Target, F-type H+-transporting ATPase subunit delta from Verrucomicrobiota: MKISRQARRKAKALFRLCLEGEVLDPERVRRVVGALIDQKPRGYLAILHRLRQLIAYRIAEKTLSIESAAPLPDEGRSLFAELEARYGPALEKRYSVRPELIGGIRIQRGSTVWDGSINRRLQTLATSLA

Starting antibody Fv: VH: QVQLLESGAELARPGASVKLSCKASGYTSTGYWMQWVRQRPGQGLEWIGAIIPASGTTRYSQKFKGKATLTADTSSSTASMQLSSLASEDSAVYYCARDLSFNSYWGQGTSVTVSS VL: DIQMTQSPSSLSASLGGKVTITCKANQDLLPGLAWYQHKPGKGPRLLIYYVTNLESGISSRFSGSGSGRDYSFSISNLEPEDAATYYCLQLLGTTLTFGGGTKLEIK

Predicted complex (target, then binder):
């Protein structure tokens, strides 16, 4: 379904209201969405649809995941700390073991993927953090 | 608990500059807006601007562009506002605040007096 | 900056009465509007957020309503402590704007 320019602009403004500064606040999200649902302004369903997309994108942008071929000694805690120091804090951190990786580590932050189980850059990082 | 402690009263001459400070405690995120608001004697509240300490991102009311400069020092948890080219119209109480929409917290206010 | 027109600029009312204050914006604000109370010698106090919601610790004598560009704020069963200046604040823009204020006197 095509979302109107007006609905997109309103959703973007409401998304800013869901933030405290740069921080997405679940309580603000709940209260903003609740106000929209209770008052049902014209086109609010399209606005909600777009707002949900913006929130989902922001959450994904702030999610940091590490997958390794073999279990890391500390379940990736040191690597998470280093990545957050370098690239900023994450809303969610996920660690898993994926034996399909041929030695090494896959790191993902938002849409950025460092997938180089043999890749020199990723192997250097893994060695320096191991 | 969140606390905002503002610097002490200022007395300044016309044309001078002053720097007001607001020290935050009771929360850990530097990604929140720190807001600045003033009230001149006998006048209403005026929003001046805001800063995100972590990034240095600022927003200013059109009226206060060129008058106010917002900065922040995350290591000391302090936001600052410099007021330049002071005139008698700048005599006011200046507040810092965190979050103006819900669960707001306000400093005690800093009085600035500009007199010749 | 979003423009806000608050009216009236002042009013007087009797104890136990009810008053209503309005704000009009030059664009749709829903739900990004708040109401503040300000007394001499004290910092501003948030009363109502997101048009209709009472802040924690605020009496249910205060209420808010509105949508689009038009918003109202009411105080029922007026008490002496309600003498203050009241402001709407728009929260939706990239910059914020207070209304011009309404000074309430209690007879």
């Amino acid at each position: 379904m095509k979302i109107s320019r007006q609905a997109r602009r309103k959703a973007k403004a409401l998304f800013r209201l869901c933030l405290e500064g740069e921080v997405l606040d679940p309580e603000r999200v709940r209260r903003v969405v609740g106000a929209l649902i209770d008052q049902k302004p014209r086109g609010y369903l399209a606005i909600l649809h777009r707002l949900r997309q913006l929130i989902a994108y922001r959450i994904a942008e702030k999610t940091l995941s590490i997958e390794s071929a073999a279990p890391l000694p500390d379940e990736g805690r040191s690597l998470f700390a280093e990545l957050e120091a370098r690239y900023g804090p994450a809303l969610e951190k996920r660690y898993s073991v994926r034996p399909e990786l041929i030695g090494g580590i896959r790191i993902q932050r938002g849409s950025t993927v460092w997938d180089g189980s043999i890749n020199r850059r990723l192997q250097t990082l893994a060695t320096s953090l191991a | 608990q969140v606390q905002l402690l503002e610097s002490g009263a200022e007395l300044a001459r016309p044309g001078a500059s002053v720097k007001l400070s607001c020290k935050a405690s009771g929360y850990t995120s530097t990604g929140y807006w720190m807001q600045w608001v003033r009230q001149r004697p006998g006048q209403g509240l005026e929003w001046i601007g805001a800063i995100i300490p972590a990034s240095g991102t600022t927003r200013y009311s059109q009226k206060f562009k060129g008058k106010a400069t917002l900065t922040a020092d995350t290591s000391s948890s302090t936001a600052s506002m410099q007021l330049s080219s002071l005139a008698s119209e700048d005599s006011a109480v200046y507040y810092c605040a965190r979050d103006l929409s819900f669960n707001s917290y306000w400093g005690q206010g800093t009085s600035v007096t500009v007199s010749s | 900056d979003i423009q806000m027109t608050q009216s009236p600029s002042s009013l007087s009312a009797s104890l136990g009465g009810k008053v209503t204050i309005t704000c009009k914006a030059n664009q749709d604000l829903l739900p990004g509007l708040a109401w503040y109370q300000h007394k001499p010698g004290k910092g501003p106090r948030l009363l109502i957020y997101y048009v209709t919601n009472l802040e924690s610790g605020i009496s249910s004598r205060f209420s808010g309503s509105g949508s689009g560009r038009d918003y109202s704020f009411s105080i029922s069963n007026l008490e002496p402590e309600d003498a203050a200046t009241y402001y709407c604040l728009q929260l939706l823009g990239t910059t914020l704007t207070f209304g011009g204020g309404t000074k309430l006197e209690i007879k």

The site was mostly helical, with a hydrophobic patch (Leu14, Leu17, Val32, Ala35, Leu36) bordered by basic residues (Arg9, Lys10, Arg16, Arg28, Arg31) and an acidic loop (Glu20, Gly21, Glu22). Binder residues carry H: or L: for the heavy or light chain and are numbered sequentially along each; unprefixed residues are the target's. All structures and binding changes were computed, and none was measured.

The first candidate was H:Gly31→Glu, in CDR-H1, where the glycine made a backbone hydrogen bond with Glu22. Here the edit sharply lowered predicted binding. No reliable pose emerged, perhaps because a new carboxylate crowded and repelled the acidic loop. The starting Fv remained the working design.

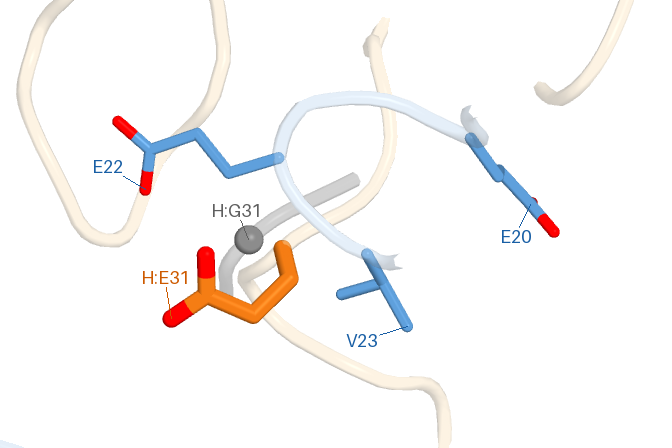
H:Gly31→Glu laid onto the starting pose near Glu20, Glu22 and Val23, with the old side chain gray, the new one orange and target residues blue. Throughout, dashed lines are the polar contacts of just the one model drawn; the text follows the consensus of the predictions, so the two can differ.

Next came L:Pro31→Ile with L:Gly32→Ala, in CDR-L1. The proline lay against Leu14, Leu17 and Ala35, and the glycine grazed Leu17. The resulting Fv was predicted to bind far more tightly and became the working design. L:Ile31 contacted Leu14, Ala35, Leu36 and Gln39, while L:Ala32 still only brushed Leu17. Nearby, L:Leu30 lost its hydrogen bond to Lys10 but settled against that residue and Leu14. Better filling of the hydrophobic patch was a plausible cause, though neither edit could be credited alone.

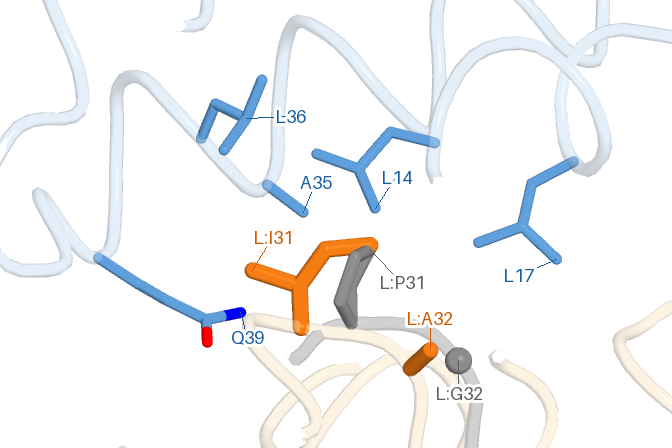
L:Pro31→Ile and L:Gly32→Ala with Leu14, Leu17, Ala35, Leu36 and Gln39.

H:Tyr32→Asp replaced a CDR-H1 ring that rested on Glu20. In summary, the prediction was a large setback. The complex could not be modelled with confidence; the edit probably traded useful packing for repulsion from Glu20.

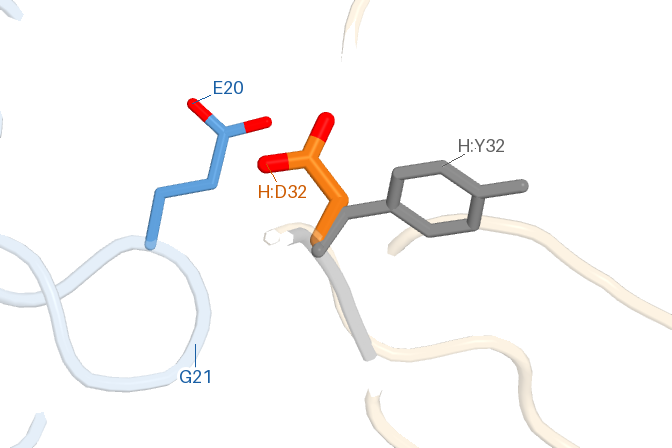
H:Tyr32→Asp laid onto the working design's pose near Glu20 and Gly21.

H:Gly31→Asp returned to the glycine, which now lightly touched Glu20, Gly21 and Glu22. Its computed effect on binding was strongly unfavorable. Again no dependable pose was found. Both acids had fared alike here, consistent with either charge repulsion or a lack of room for a side chain.

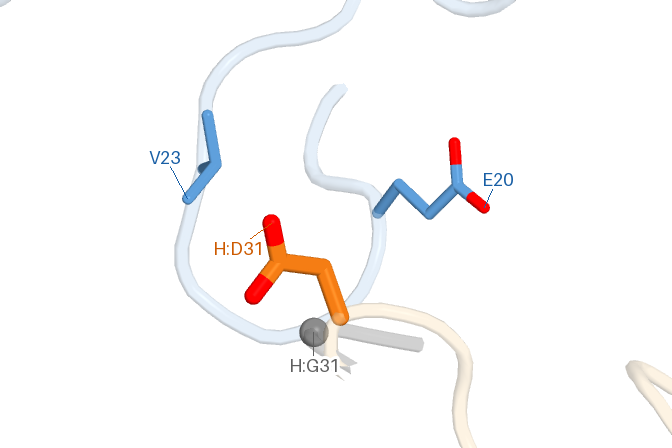
H:Gly31→Asp laid onto the working design's pose near Glu20 and Val23.

H:Asn103→Trp enlarged a CDR-H3 residue that just reached Arg31. Here predicted binding fell steeply. The binding arrangement became uncertain. Tryptophan can stack on arginine, but its bulk may have disturbed the loop.

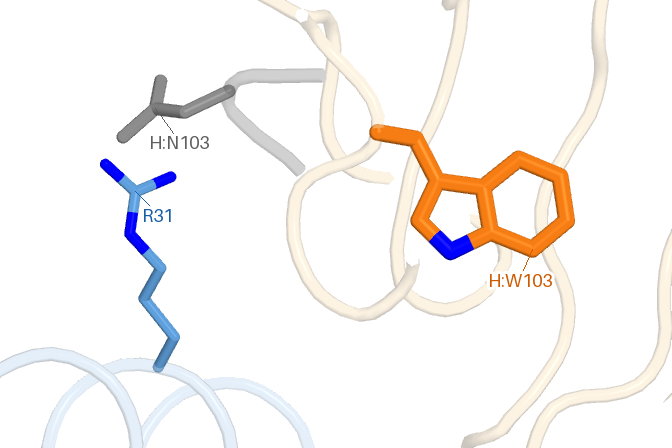
H:Asn103→Trp laid onto the working design's pose near Arg31.

L:Leu92→Gly removed a CDR-L3 side chain that sat on Ala13, at a position whose backbone hydrogen-bonded to Arg16. This candidate was predicted to bind about as tightly as the working design and was not adopted. The hydrogen bond survived and the Ala13 contact went, while L:Leu30 gained Pro41 and Ile47 and L:Asp28 leaned on Lys10. Either the leucine had contributed little or these gains offset its loss.

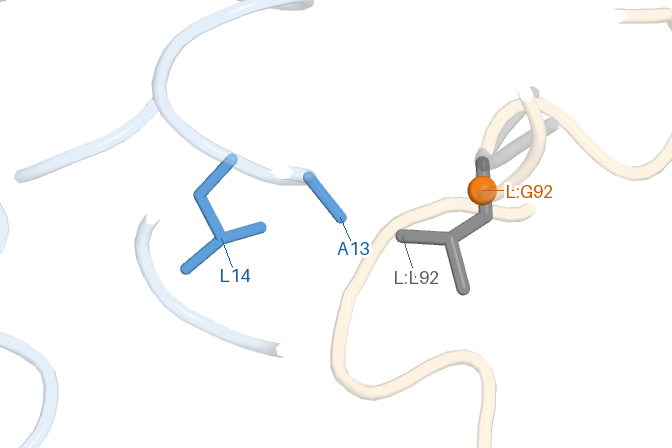
L:Leu92→Gly with Ala13 and Leu14.

H:Arg98→Asn altered the CDR-H3 residue that formed a salt bridge with Glu20. The computed result was a setback. The asparagine held no steady target contact, and extra packing by L:Leu30 and L:Tyr50 did not compensate. A short, neutral side chain presumably could not replace the arginine's reach and charge.

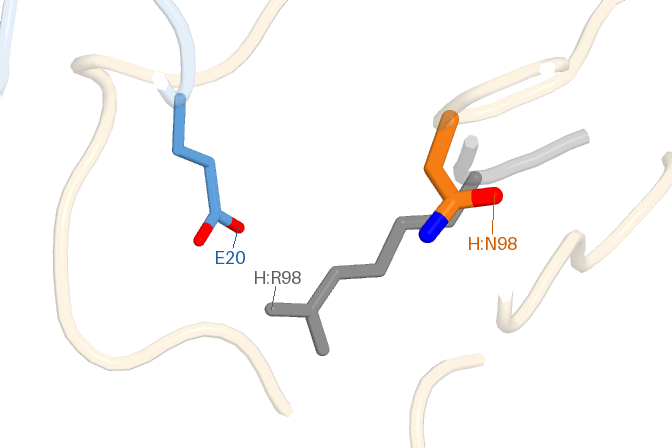
H:Arg98→Asn with Glu20.

L:Ala32→Ile enlarged the CDR-L1 residue that skimmed Leu17. The predicted effect was highly unfavorable. No trustworthy pose resulted. Glycine and alanine had both been accommodated, so the space was probably too tight for a branched side chain, despite its hydrophobic neighbors.

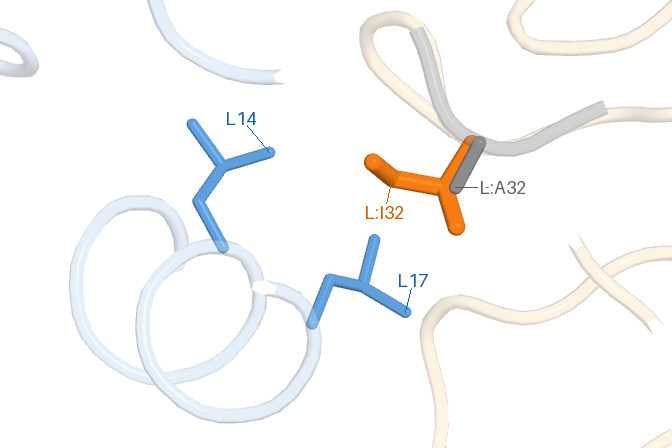
L:Ala32→Ile with Leu14 and Leu17.

H:Ile52→Thr was paired with H:Arg98→Leu. The CDR-H2 isoleucine covered Gly21 and Glu22, and the arginine paired with Glu20. Here the edits greatly weakened predicted binding. The Fv could not be placed reliably. Losing the salt bridge likely contributed, as it had with asparagine, but the threonine's share could not be separated.

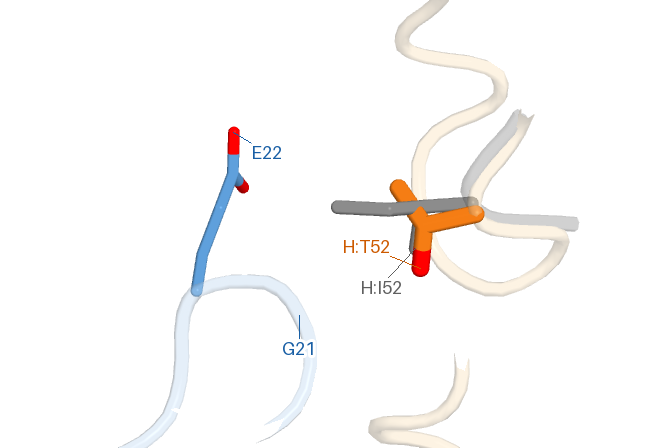
H:Ile52→Thr laid onto the working design's pose near Gly21 and Glu22.

L:Ile31→Asn changed the side chain nestled among Leu14, Ala35, Leu36 and Gln39. The resulting Fv was expected to bind far more loosely than the working design. Its pose was unresolved. Proline and isoleucine had both fitted this patch, whereas a polar amide would probably find few hydrogen-bond partners there.

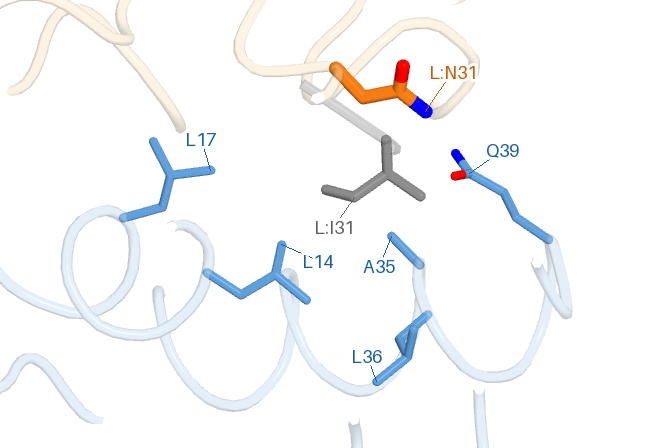
L:Ile31→Asn with Leu14, Leu17, Ala35, Leu36 and Gln39.

L:Leu92→Phe revisited the position that touched Ala13 and bonded to Arg16. The prediction came to an improvement, and this became the working design. The ring kept both interactions and also reached Arg9 and Lys10. Elsewhere, H:Tyr32 gained a hydrogen bond to Glu20 and H:Phe102 lost contact with Glu27. Since glycine had matched leucine, the benefit likely came from extending to the long side chains of Arg9 and Lys10, which offer good surfaces for an aromatic ring.

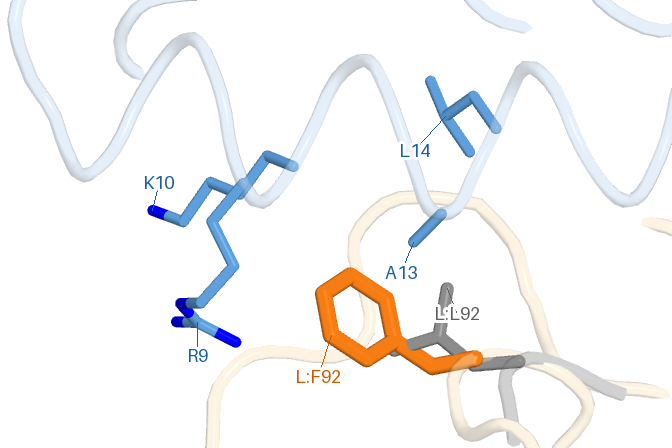
L:Leu92→Phe with Arg9, Lys10, Ala13 and Leu14.

L:Leu30→Val shortened a CDR-L1 side chain that contacted Lys10, Leu14, Pro41 and Ile47. Its computed effect on binding was favorable, and it was carried forward. The valine kept all those partners except Leu14, while L:Ile31 lost Gln39 and H:Thr57 lost a hydrogen bond to Glu22. These contact changes did not explain the gain.

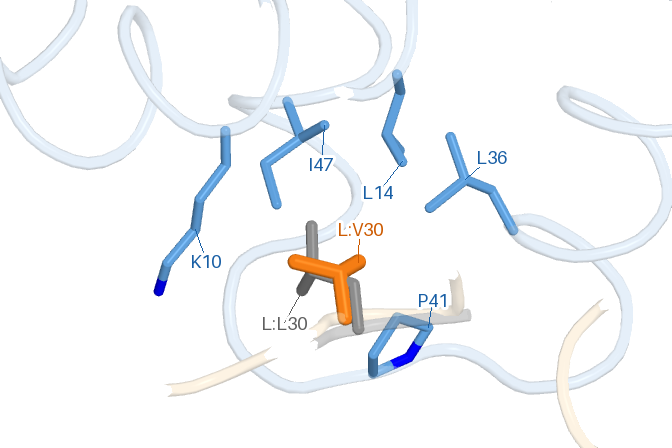
L:Leu30→Val with Lys10, Leu14, Leu36, Pro41 and Ile47.

H:Tyr27→Phe removed the hydroxyl from a CDR-H1 residue that hydrogen-bonded to Glu20. Here predicted binding held steady, and the tyrosine was kept. The phenylalanine made no lasting target contact, but the bond from H:Thr57 to Glu22 returned. The tyrosine's bond seemed dispensable or easily offset.

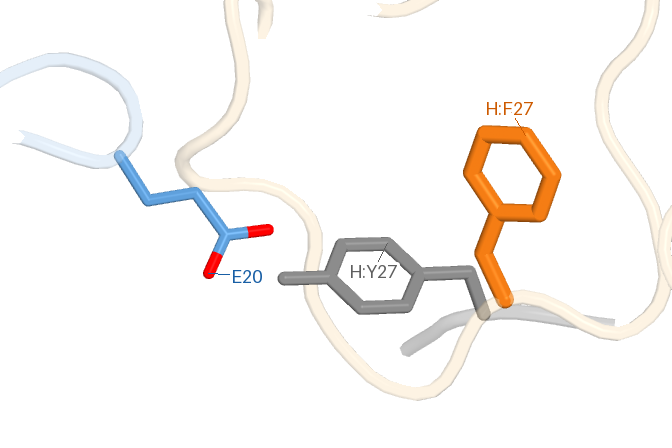
H:Tyr27→Phe with Glu20.

H:Phe102→Asp replaced the CDR-H3 ring lying against Arg28 and Arg31. This candidate was predicted to bind much more weakly than the working design. No convincing pose remained. Although aspartate complements arginine in charge, it probably could not replace the ring's broad packing surface.

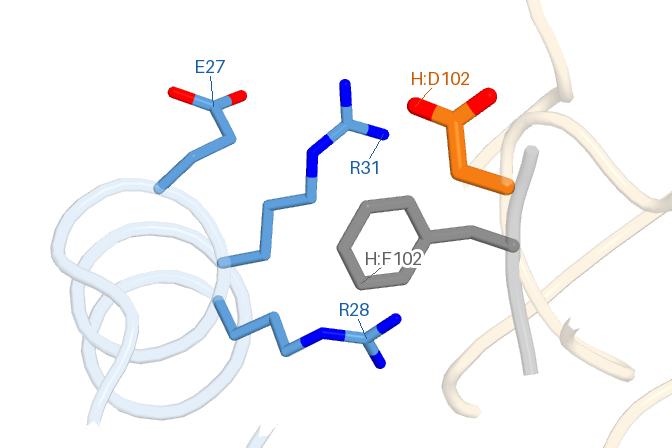
H:Phe102→Asp laid onto the working design's pose near Glu27, Arg28 and Arg31.

The best design carried L:Leu30→Val, L:Pro31→Ile, L:Gly32→Ala and L:Leu92→Phe. It had a confidently modelled interface and was predicted to bind far better than the start.

Final sequence: VH: QVQLLESGAELARPGASVKLSCKASGYTSTGYWMQWVRQRPGQGLEWIGAIIPASGTTRYSQKFKGKATLTADTSSSTASMQLSSLASEDSAVYYCARDLSFNSYWGQGTSVTVSS VL: DIQMTQSPSSLSASLGGKVTITCKANQDLVIALAWYQHKPGKGPRLLIYYVTNLESGISSRFSGSGSGRDYSFSISNLEPEDAATYYCLQLFGTTLTFGGGTKLEIK

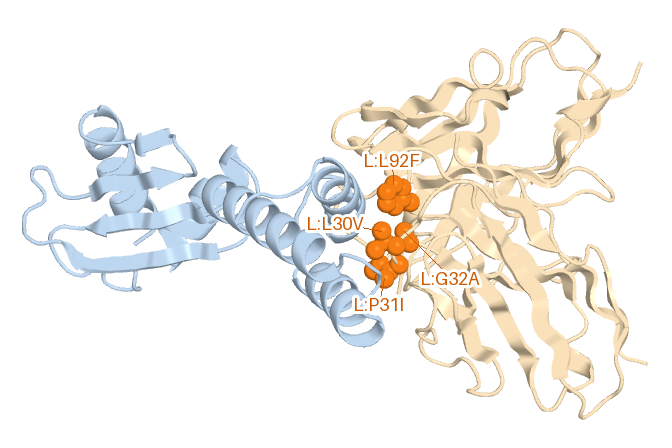
The final complex, with the target pale blue, the binder pale orange and side chains differing from the start as orange spheres.

The predictions favored nonpolar light-chain residues sized to the helical patch: a compact L:Val30 against Lys10, Pro41 and Ile47, L:Ile31 on Leu14, Val32 and Ala35, and a small L:Ala32 beside them. They also favored aromatic rings against the basic side chains, with L:Phe92 at Arg9 and Lys10 and H:Phe102 at Arg28 and Arg31. L:Tyr50 on the patch and the salt bridges from L:Asp28 to Lys10 and H:Asp99 to Arg28 also featured in the final model, but were never varied.

Beside the acidic loop, the predictions favored keeping H:Gly31, H:Tyr32 and H:Arg98, although the last one's salt bridge to Glu20 was not evident in the final model. They argued against acids at H:31, H:32 or H:102, a polar residue at L:31, and added bulk at L:32 or H:103.